# Editing a nanobody against a Sphingobacteriaceae thioesterase

The target is a thioesterase superfamily protein from Sphingobacteriaceae.

Target sequence: MNIDSYHYKTNIPIRFGDLNAFGVVNNDVFLTYFEMAHSGYWRQIVNWKSVSKGIIIQNAEINYKKPVRFNDELFAYVKISNLRNCSFEVDYILTILHAGEEDVCTTGKTVCVFFNYNTNKPERIPAIERQKMIDFEALVY

Starting nanobody, numbered sequentially along the chain: EVQLVESGGGLVQTGDSLRLSCAASGSVIGSNTNAWFRQAPGKQRELVARVERSDSIEYADFAKVRFTISRDTAKQTVYLQMSSLRPEDTAVYYCAVIGLNTPYWGQGTQVTVSS

All structures and binding outcomes here are predictions from modelled interfaces, not measurements.

## CDR2 and the ends of the target chain

With S54E and Y59N, the nanobody is predicted to bind far more loosely. In the parent sequence, Ser54 grazes target Asn2 and Asp4, and Tyr59 grazes target Val140. The variant cannot be placed reliably. A glutamate near Asp4 may be repelled, but neither edit is tested alone.

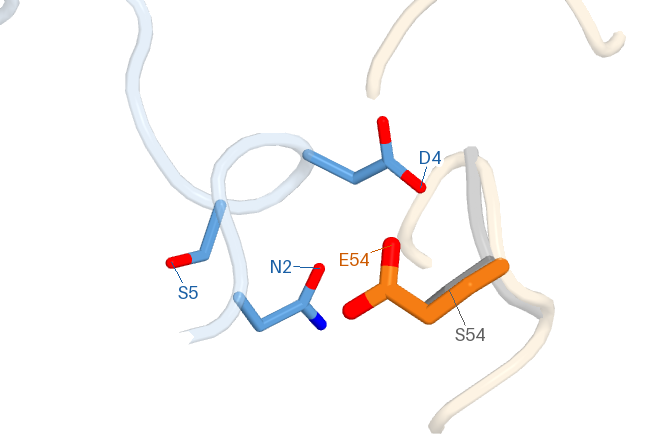
S54E on the parent's pose, with the old side chain gray, the new one orange, and target Asn2, Asp4 and Ser5 blue. Here and below, any dashes link polar atoms that lie close in one sampled model; only those that persist from model to model count as bonds in the text.

Predicted binding with E52Q and R53A worsens sharply. Binder Glu52 rests against target Ser5, while Arg53 forms a salt bridge with target Asp4. Alanine cannot supply that charge pair, which may be why no convincing complex emerges, though E52Q could also contribute.

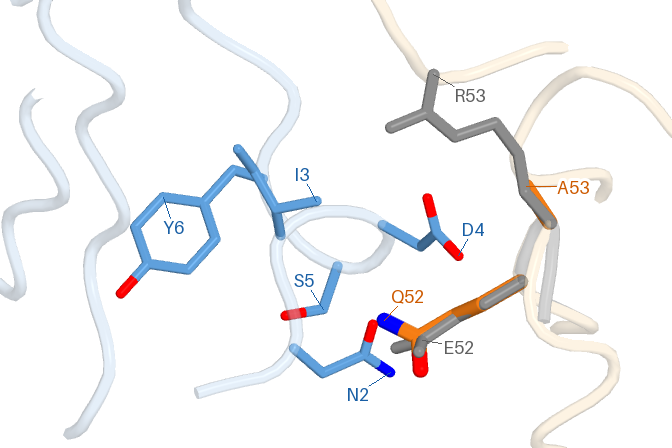
E52Q and R53A on the parent's pose, near target Asp4 and Ser5.

## CDR3 and the N-terminal strand

Looking at N101M, the computed verdict is strongly unfavorable. Binder Asn101 makes a backbone-to-backbone hydrogen bond with target His7, lies against Tyr8 and hydrogen bonds to the backbone of Lys9. Methionine lacks the compact amide that suits such exposed backbone, and the variant's placement becomes uncertain.

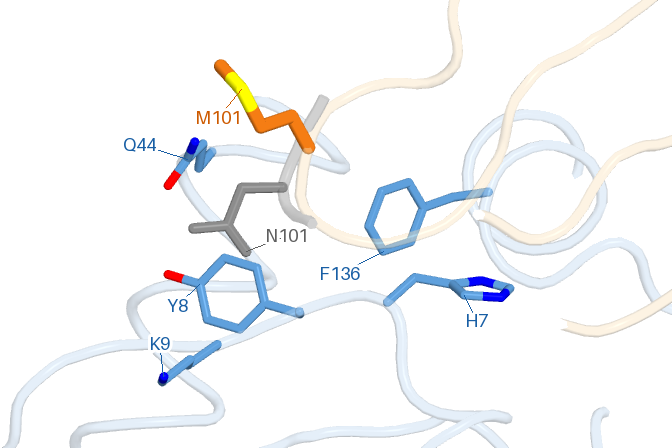
N101M on the parent's pose, near target His7, Tyr8 and Lys9.

## The rim of the interface

The E58V edit is predicted to stabilize binding greatly, and this variant becomes the parent sequence. In CDR2, Glu58 presses against target Val140, whereas valine only brushes it, and binder Leu47 also loses its packing there. The contacts do not explain the gain. Removing a charge from beside a hydrophobic residue may be what helps.

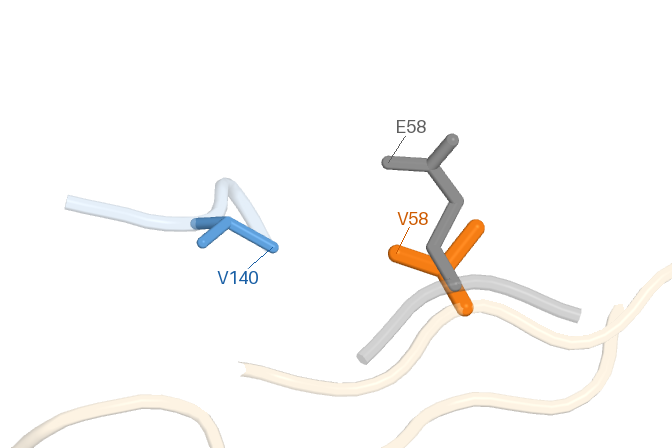
E58V beside target Val140.

In the variant with S54G and G99M, the binder's modelled hold is essentially unchanged, so the parent sequence stays. Glycine at 54 retains only a trace of serine's contact with target Asp4. In CDR3, Met99 skims target His7 and Phe136 just as glycine does, adding bulk without real packing.

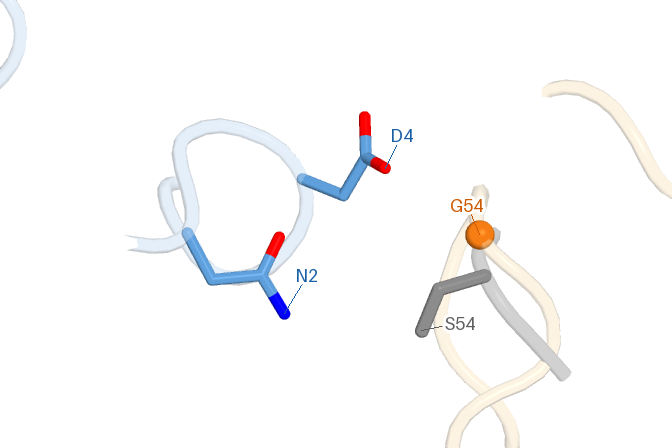
S54G near target Asn2 and Asp4.

## Around target Phe136 and Val140

With N101K, the nanobody is expected to bind more loosely. Lysine gives up asparagine's contacts with target His7, Tyr8 and Lys9 and merely grazes Ile45 and Phe136. Binder Leu100 also comes away from His7, suggesting that the long, charged side chain disturbs its neighbor.

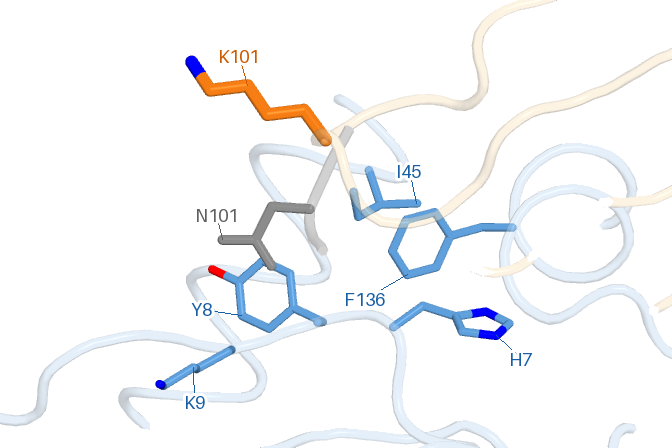
N101K with target His7, Tyr8, Lys9, Ile45 and Phe136.

Predicted binding with T102V and P103Q improves, and both CDR3 edits are carried forward. Before and after, residue 102 lightly touches target Phe136 and residue 103 sits against it. These unchanged contacts reveal neither the cause nor which edit is responsible.

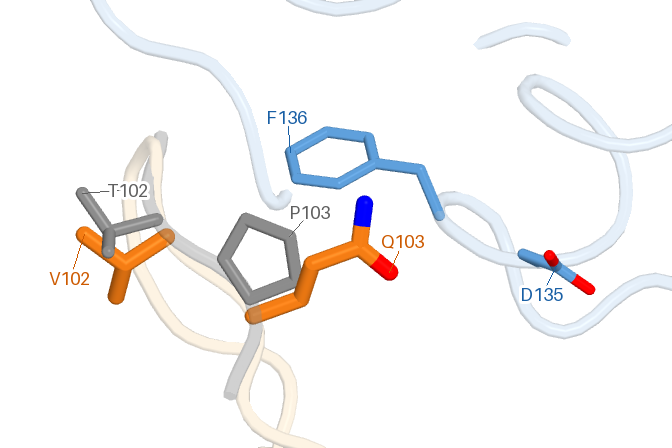
T102V and P103Q near target Asp135 and Phe136.

Looking at V58I, the computed verdict is neutral, and valine stays. Isoleucine is one carbon larger but makes the same glancing contact with target Val140, consistent with a position that tolerates small changes in aliphatic size.

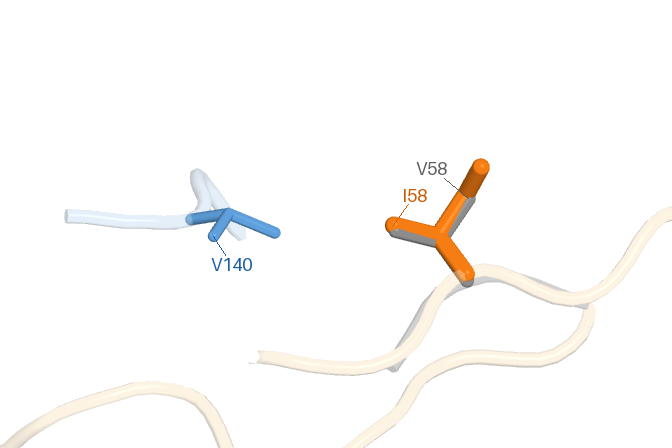
V58I beside target Val140.

The V102W edit is predicted to stabilize binding and joins the parent sequence. Tryptophan, like valine, hardly reaches target Phe136, but binder Leu100 now settles against target Tyr8. The large ring may therefore help indirectly, by shaping CDR3.

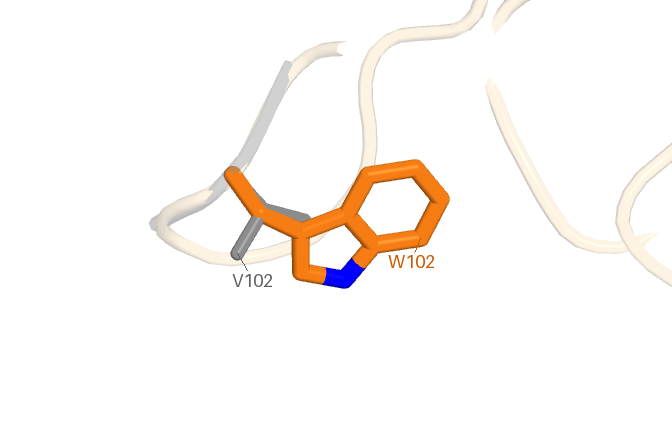
V102W, with no target residue close enough to be drawn.

In the Q103R variant, the binder's modelled hold is much weaker. Arginine lies against target Phe136 as glutamine does, but binder Ile98 loses its own packing on that ring. A longer, charged side chain may disrupt this hydrophobic contact.

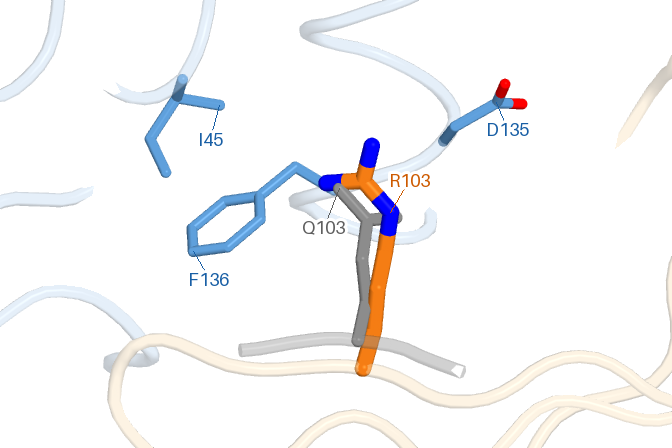
Q103R with target Ile45, Asp135 and Phe136.

With R50V, the nanobody is predicted to bind far more loosely. Arg50 in CDR2 leans on target Ala138 and hydrogen bonds to its backbone. Valine's short side chain cannot donate that bond, a plausible reason why the variant has no dependable bound structure.

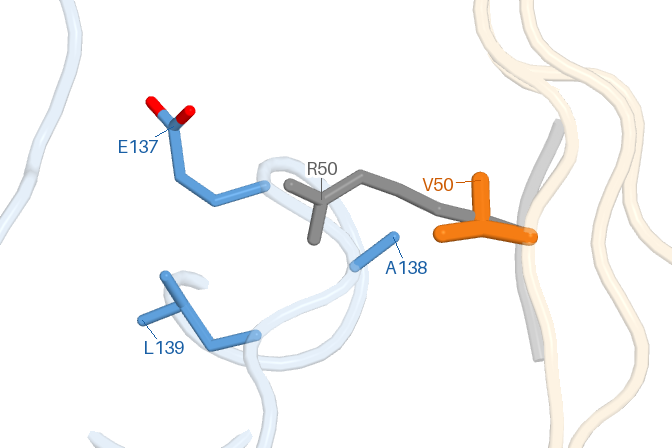
R50V on the parent's pose, near target Glu137, Ala138 and Leu139.

## CDR3 around target His7

Predicted binding with L100I holds steady, and leucine is kept. Binder Leu100 meets target His7, Tyr8, Lys9 and Tyr77, while isoleucine, branching nearer the backbone, keeps only His7 and Lys9. The Tyr8 contact thus seems dispensable, which cautions against using it alone to explain the V102W gain.

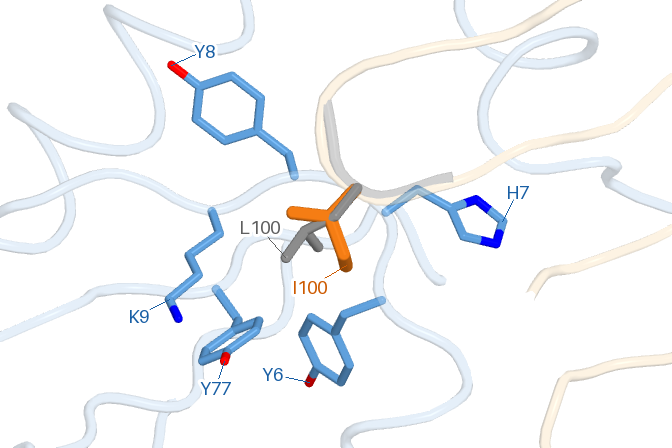
L100I among target His7, Tyr8, Lys9 and Tyr77.

Looking at Y59H with L100Y, the computed verdict is neutral, and neither is adopted. Binder residue 59 still brushes target Val140, and Tyr100 trades target Tyr8 for Tyr6. Meanwhile, binder Arg53 exchanges its salt bridge with target Asp4 for a hydrogen bond to the Tyr6 backbone. Gains and losses may cancel.

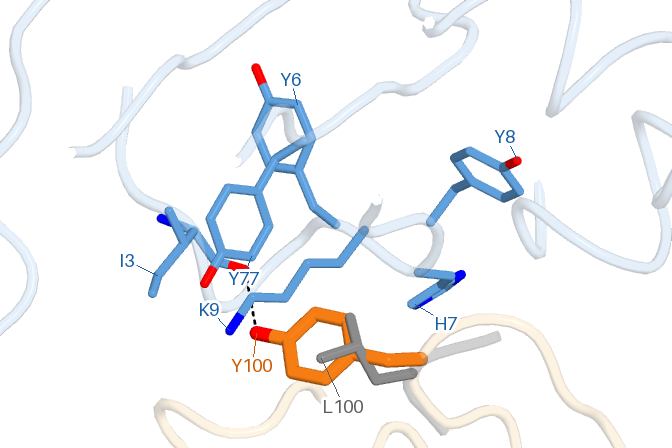
L100Y among target Tyr6, His7, Tyr8, Lys9 and Tyr77.

The N101D edit is predicted to destabilize binding severely. Aspartate keeps the backbone bond with target His7 but loses the Tyr8 packing and the Lys9 hydrogen bond. It is nearly asparagine's shape, so the likely problem is chemical: a neutral hydrogen bond donor gives way to a charged acceptor.

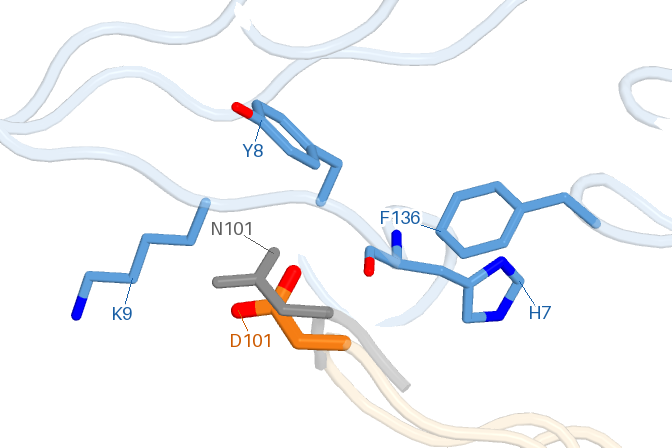
N101D near target His7, Tyr8 and Lys9.

In the variant with I98T and W102Y, the binder's modelled hold is weaker. Thr98 preserves the contacts with target His7 and Phe136, and Tyr102 still skims Phe136. Binder Gln103 gains a hydrogen bond to the backbone of target Asp135, while Leu100 leaves target Tyr8. Both edits reduce hydrophobic bulk, and either could be responsible.

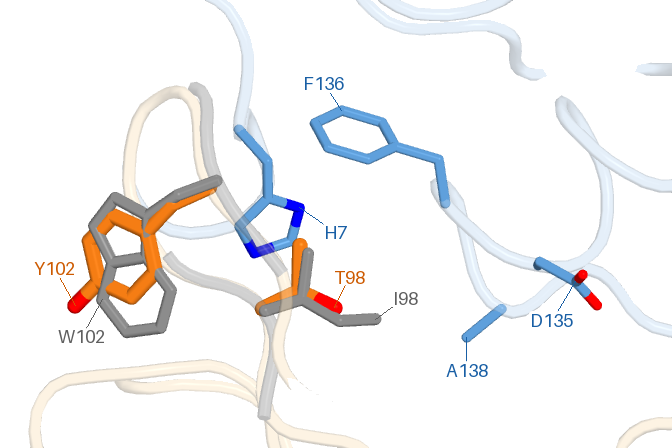
I98T and W102Y with target His7, Asp135 and Phe136.

## CDR2 and the target's C-terminal loop

With V58L, the nanobody is expected to bind about as well as the parent sequence, which is retained. Leucine turns valine's light touch on target Val140 into proper packing, to no evident benefit. Glutamate packs there too, so being uncharged and aliphatic seems to matter more than contact.

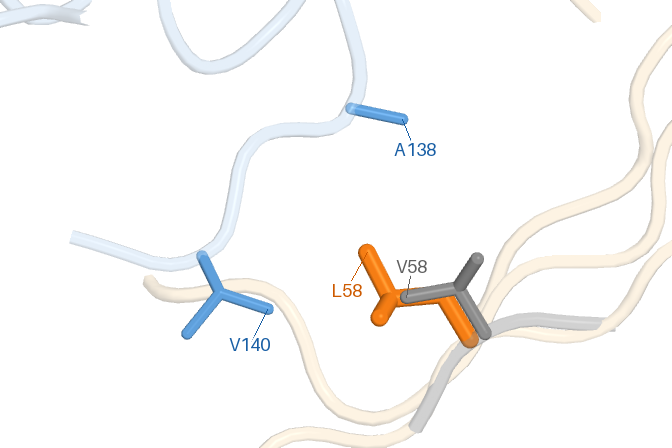
V58L near target Ala138 and Val140.

Predicted binding with R50Q and R53K worsens greatly. Gln50 still rests on target Ala138 and Lys53 on target Asp4, but the backbone hydrogen bond and the salt bridge are both gone. New packing between binder Asn101 and target Lys9 does not compensate. Arginine's reach and multiple donors may matter at either site.

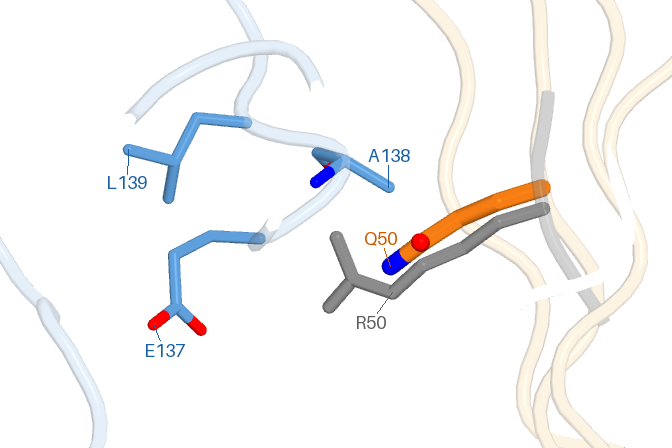
R50Q near target Glu137, Ala138 and Leu139.

Looking at R50Q with G99V, the computed verdict is strongly unfavorable. In the parent sequence, Arg50 bonds to the backbone of target Ala138 and Gly99 grazes target His7. The variant gives no trustworthy structure to compare. Losing arginine fits the other results at 50, although valine might also strain CDR3.

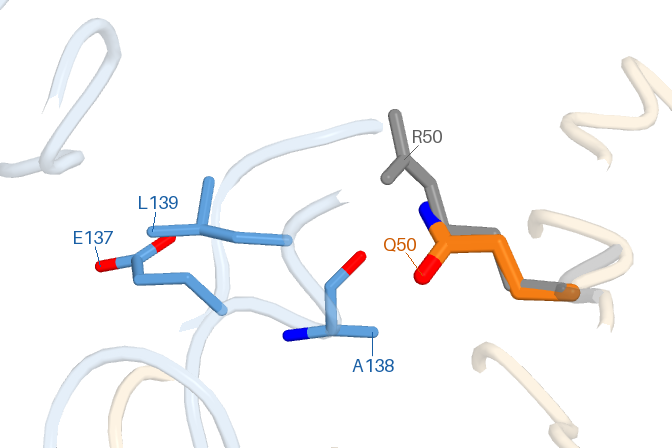
R50Q on the parent's pose, near target Glu137, Ala138 and Leu139.

## The whole interface

The best design carries E58V, T102W (by way of valine) and P103Q. Its interface is modelled with confidence, and its predicted binding is far better than the starting nanobody's.

Final sequence: EVQLVESGGGLVQTGDSLRLSCAASGSVIGSNTNAWFRQAPGKQRELVARVERSDSIVYADFAKVRFTISRDTAKQTVYLQMSSLRPEDTAVYYCAVIGLNWQYWGQGTQVTVSS

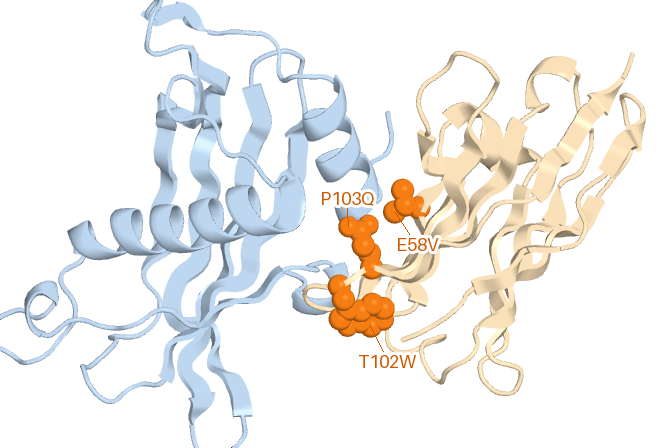
The final complex, with the target pale blue, the binder pale orange and the side chains that differ from the start as orange spheres.

The predictions favor a binder that grips both ends of the target chain with precise polar contacts. Asn101 engages the target backbone at His7 and Lys9, and its small neutral amide outperforms methionine, lysine and aspartate. Arg50 offers a long donor to the backbone of target Ala138, and every variant lacking it fares far worse. Arg53, facing target Asp4, also looks worth keeping, though it is never edited alone.

Around these anchors, Ile98 covers target His7 and Phe136. Binder Thr33 also meets His7, and framework residues Phe37, Arg45, Leu47 and Trp105 line the target's C-terminal helix and loop, but these five go untested.

The predicted gains come at the edges: an aliphatic residue in place of glutamate at binder position 58, and tryptophan at 102 alongside Gln103. Position 100 appears to accept several large hydrophobic side chains. The models disfavor arginine at 103 and edits that sacrifice the hydrogen bonds at 50 or 101, and extra packing alone does not reliably improve predicted binding.